# Designing a minibinder against a bacterial nucleotidyltransferase domain protein

The surface covered by this binder spans a helix, neighboring strands and nearby loops of a bacterial nucleotidyltransferase domain protein. It presents a mixture of nonpolar side chains, charged groups and exposed backbone.

Target sequence: MSRTALELTTEEWRAYRPIQKPSEPQAEERFGQAWEIACRAARLLRERFGATRVVIFGSLAHRTRFHPWSDIDLAAWGIPAAQFYRAVAAVTGLTPDFEVSLVDPEGCRPAVQESIEREGVDL

Starting minibinder, 68 residues long: LDESFRLMLREIEEEVDFENLREVRNARFMVRKYMEFQQASEETLEAARKLERFLKARIEIVEERLRQ

At the start, the binder's first helix lay against target Tyr85, while its second helix and the following loop ran from target Thr92 across Ser101 and Val103 to Arg109. Each variant mutated the best design so far, and its mutations were carried forward only where stated. All structures and effects described here came from computation, and none was measured in an experiment.

1. Glu15His + Gln38Glu underperformed the starting design in silico. Binder position 15, in the first helix, had no stable contact with either side chain. In the binder's loop, Glu38 kept the glutamine's hydrogen bond to the backbone of target Cys108, packed against that residue and also bonded to the backbone of target Asp104. These added contacts do not explain the decline, and neither mutation can be singled out.

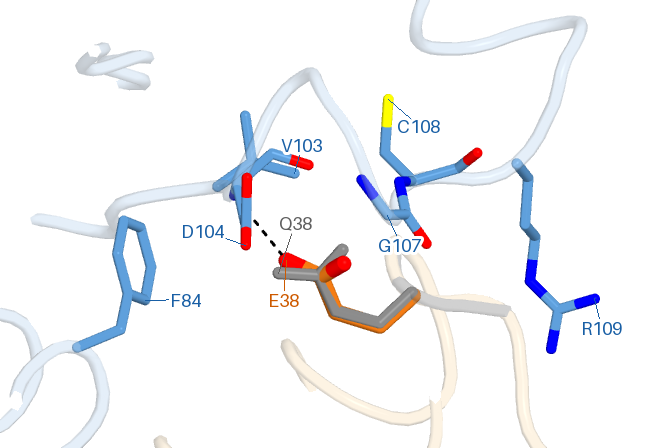
Gln38Glu near target Asp104, Gly107 and Cys108, with the old side chain in gray, the new one in orange and target residues in blue. These views use one predicted model apiece and draw its polar contacts as dashes; the text follows the consensus of the predictions, so the two can differ.

2. Phe29Trp was predicted to bind worse. From the second helix, the binder's phenylalanine had rested against target Thr92, Glu99, Val100 and Ser101, whereas the tryptophan variant could not be placed reliably. The larger ring may fit poorly between the target's helix and strand.

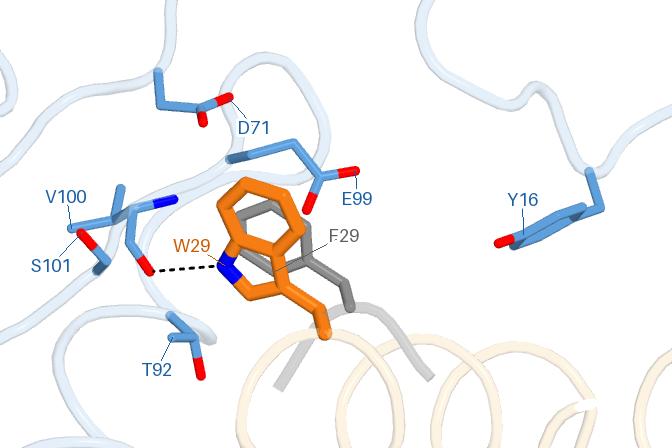
Phe29Trp with target Thr92, Glu99, Val100 and Ser101.

3. With Met8Val, the modelled interface deteriorated. Both side chains touched target Tyr85 from the first helix. Farther away, binder Lys33 gained a salt bridge to target Asp73, but binder Gln39 lost its hydrogen bond and packing with target Cys108. A short, branched valine may have seated the helix differently, with effects reaching the loop.

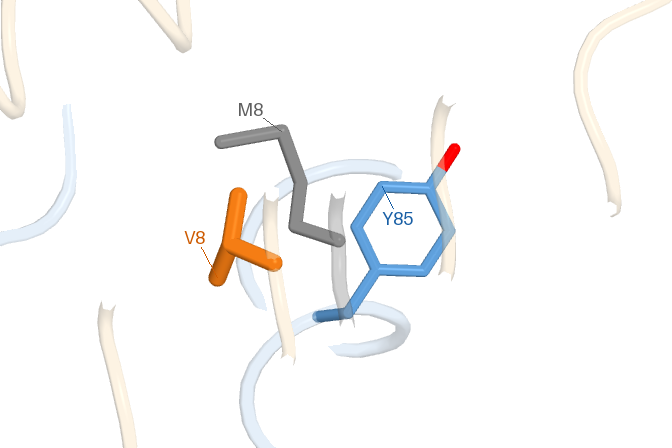
Met8Val beside target Tyr85.

4. Phe37Leu + Gln38Ala was strongly disfavored by the calculation. At the end of the second helix, binder Phe37 had packed against target Val103 and Val112 and shared a backbone hydrogen bond with target Arg109, while binder Gln38 bonded to the backbone of target Cys108. No dependable bound arrangement emerged for the variant. Trimming both side chains probably removed an anchor, though their separate shares are unknown.

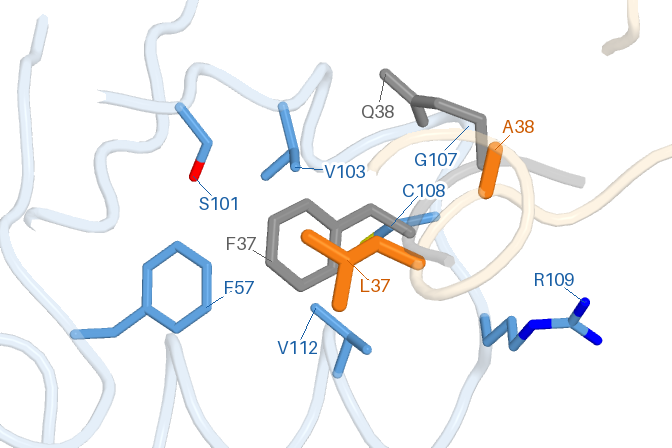
Phe37Leu + Gln38Ala among target Val103, Cys108, Arg109 and Val112.

5. Asn26Tyr made the design far less likely to bind, by the model. The asparagine, in the binder's second helix, had only grazed target Thr92, yet with tyrosine the binder's placement became uncertain. A position that makes little contact may still lack room for a bulky ring.

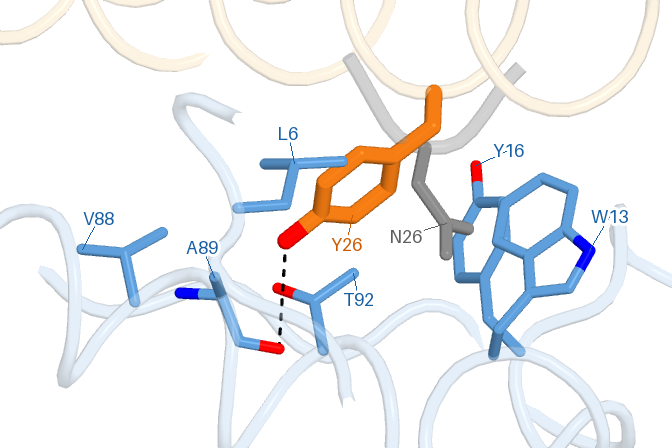
Asn26Tyr with target Trp13, Tyr16, Ala89 and Thr92.

6. Phe37Ser underperformed in silico. Serine preserved the backbone hydrogen bond to target Arg109 and still touched target Val103, but no longer reached Val112 of the target. Since the backbone bond survived, the loss suggests that the ring's nonpolar packing mattered in its own right.

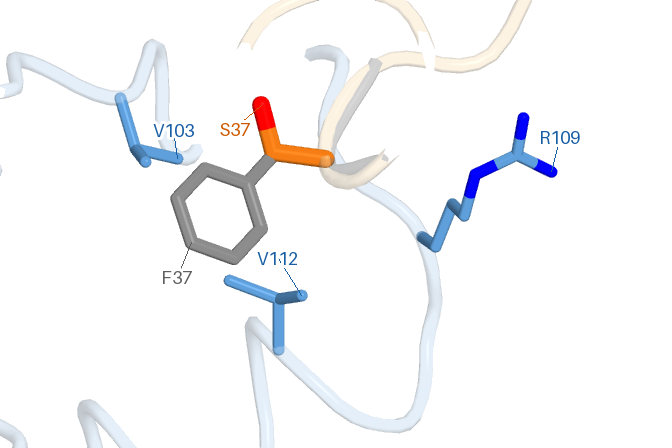
Phe37Ser near target Val103, Arg109 and Val112, with the old binder laid onto the new pose.

7. The calculation disfavored Lys33Glu + Phe37Trp. In the second helix, binder Lys33 had formed a salt bridge with target Asp71; glutamate gave this up and hydrogen-bonded to target Ser101. Tryptophan retained the phenylalanine's contacts and added target Phe57, while binder Phe29 and Met30 lost touch with target Val100 and Ala89, respectively. Placing a negative charge near an aspartate is a plausible cost, but the larger ring could also have contributed.

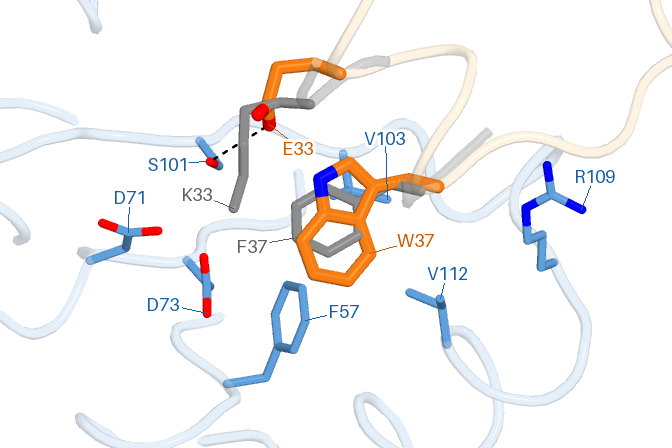
Lys33Glu + Phe37Trp with target Phe57, Asp71, Asp73, Ser101 and Val103.

8. Arg25Met + Asn26Val was predicted to bind worse than the starting design. In the second helix, methionine reached target Pro18 where arginine had held no lasting contact, and valine packed against target Trp13 and Thr92 where asparagine had merely brushed the threonine. The extra packing offers no clear reason for the result.

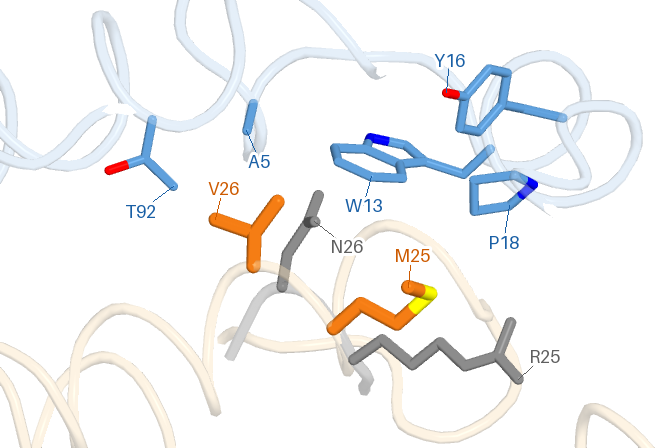
Arg25Met + Asn26Val near target Trp13, Pro18 and Thr92.

9. Arg25Met alone left the modelled interface about as good as before. Neither side chain engaged the target consistently. This points to Asn26Val, by itself or in combination with the methionine, as the liability in the previous variant.

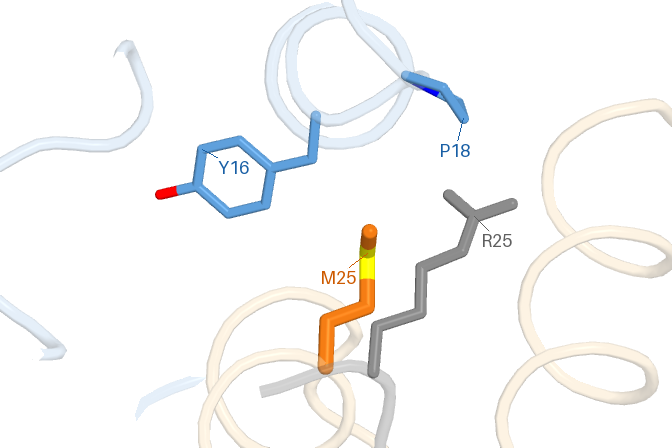
Arg25Met with target Tyr16 and Pro18.

10. Glu23Gln + Ile59Thr performed about the same as the starting design in silico. These positions, in the binder's second and third helices, had no persistent target contact before or after, which fits the neutral outcome. Binder Phe29 slipped away from target Thr92 at no evident cost.

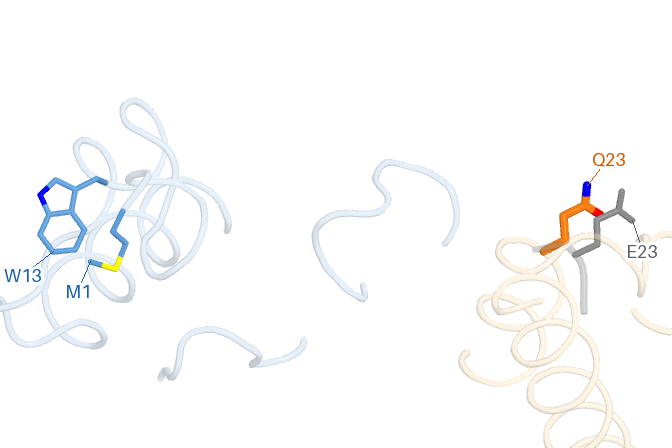
Glu23Gln with target Met1 and Trp13.

11. Ser4Ala + Met8Gln was less likely to bind, by the model. In the first helix, binder Ser4 had hydrogen-bonded to the backbone of target Tyr85, and binder Met8 had packed against the same residue. The variant gave no trustworthy pose. Removing the hydroxyl, making the methionine site polar, or both may have loosened this end of the interface.

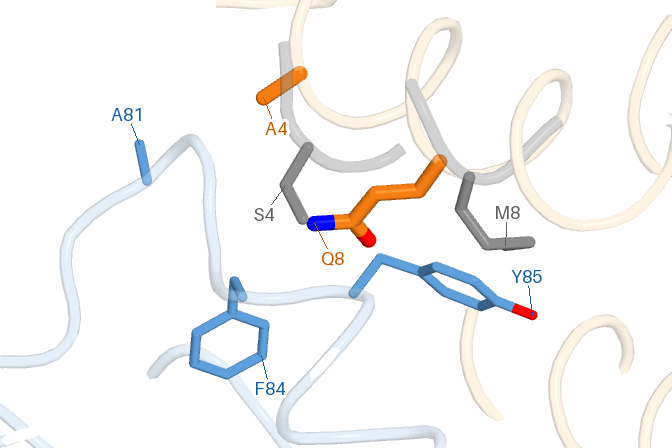
Ser4Ala + Met8Gln near target Ala81, Phe84 and Tyr85.

12. With Gln38Met, the modelled interface improved greatly, and this became the best design so far. The glutamine's hydrogen bond to the backbone of target Cys108 gave way to packing against target Val103, Gly107 and Cys108. A long, flexible, nonpolar side chain appears to suit this patch better than a polar one. The rest of the interface shifted too: binder Met8 reached target Val88, binder Met30 traded target Ala89 for Ser101, and binder Lys33 gained a salt bridge to target Asp73. Meanwhile, binder Phe29 left target Thr92, and binder Gln39 lost its hydrogen bond to target Cys108.

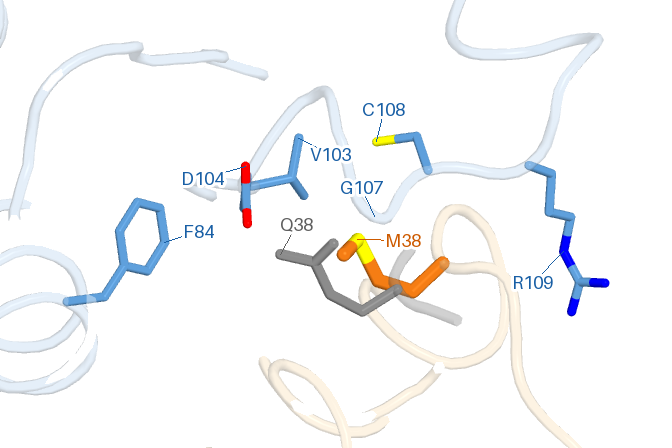
Gln38Met among target Val103, Asp104, Gly107 and Cys108.

13. Phe37Gln, made in the design carrying Gln38Met, was predicted to bind far worse. In that design the ring lay against target Phe57, Asp73, Val103 and Val112. Glutamine kept the valines and the backbone bond to target Arg109, but lost target Phe57 and Asp73. Binder Met8 and Glu15 also parted from target Val88 and Tyr85, respectively, although binder Gln39 regained its bond to target Cys108. As with serine, a polar side chain seemed unable to replace the ring's broad nonpolar face.

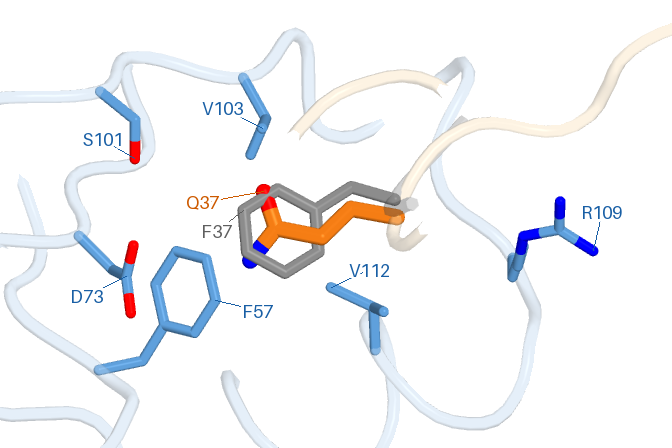
Phe37Gln with target Phe57, Asp73, Val103 and Val112.

14. Phe29Arg underperformed the best design so far by a wide margin in silico. Phenylalanine had covered target Asp71, Glu99, Val100 and Ser101, and of these arginine touched only Glu99. Binder Met30 moved off target Thr92 and Ser101 and onto Tyr85, and binder Met8 lost target Val88. Despite its acidic residues, this site seems to favor a compact aromatic ring over a positive charge or the larger tryptophan.

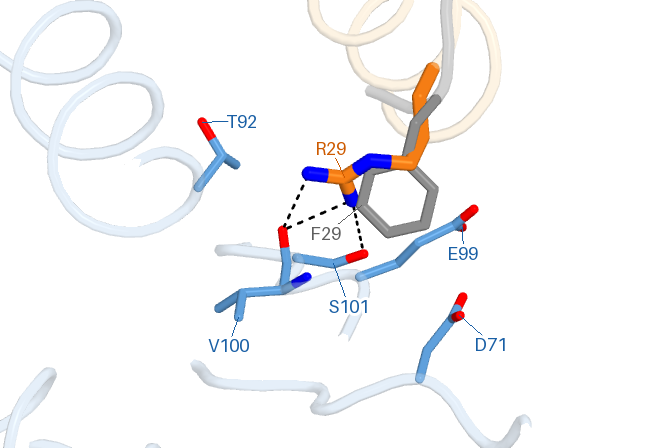
Phe29Arg with target Asp71, Glu99, Val100 and Ser101.

15. Phe54Ala was neither favored nor disfavored by the calculation. This position in the binder's third helix made no regular contact with the target in either form. The result says little about whether the ring helps the binder fold.

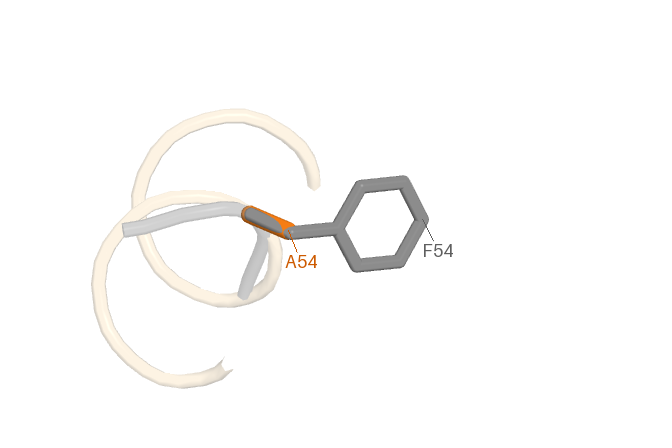
Phe54Ala, with no target residue close enough to be drawn.

16. Glu11Val + Gln39Asn was far more likely to bind, by the model, and both mutations were kept. In the first helix, valine maintained the glutamate's packing against target Tyr85 and extended it to target Arg86. In the loop, asparagine preserved the backbone hydrogen bond to target Gly107 and added packing against target Cys108 and Arg109. Binder Glu15 shifted from target Tyr85 to Arg86, and binder Met30 regained target Ala89, while binder Met8 and Ile12 lost target Val88 and Tyr85, respectively. Shorter side chains may have let both ends of the interface settle more snugly, but neither mutation was tested alone.

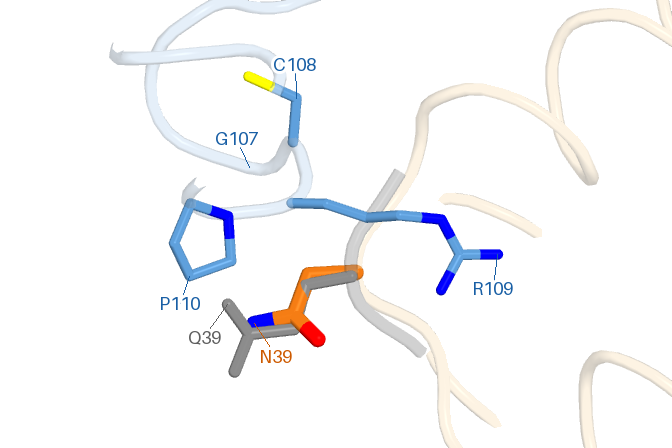
Gln39Asn beside target Gly107, Cys108, Arg109 and Pro110.

The best design overall carried Glu11Val + Gln38Met + Gln39Asn. It was predicted to bind far better than the starting design, and its interface was modelled with confidence.

Final sequence: LDESFRLMLRVIEEEVDFENLREVRNARFMVRKYMEFMNASEETLEAARKLERFLKARIEIVEERLRQ

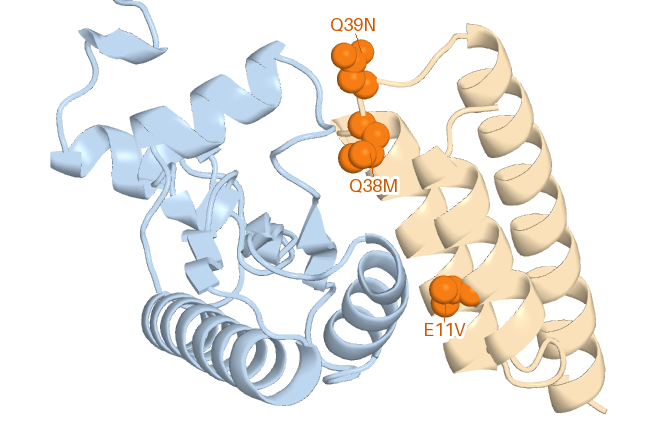
The whole final complex, with the target in pale blue, the binder in pale orange and the side chains that differ from the start as orange spheres.

Against this target, the predictions favor an interface carried by the binder's second helix and the loop after it. They prefer phenylalanine at binder position 29, over target Glu99 to Ser101, and again at position 37, against target Phe57, Val103 and Val112. Methionine at binder position 38, beside target Gly107 and Cys108, gave the only gain traceable to a single mutation. Around it, the binder's backbone hydrogen-bonds to target Gly107 and Arg109, while binder Lys33 supplies a positive charge for target Asp71 and Asp73.

In the first helix, the favored design sets nonpolar Leu7, Met8 and Val11 against target Tyr85, with binder Glu14 and Glu15 forming salt bridges to target Arg86. The evidence for binder Val11 and Asn39 applies only to the pair. The predictions argue against polar replacements for binder Phe37, tryptophan or arginine at position 29, valine at position 8, and tyrosine or probably valine in place of the small, polar Asn26. Reversing the charge of binder Lys33 is also suspect, though it was never tested alone.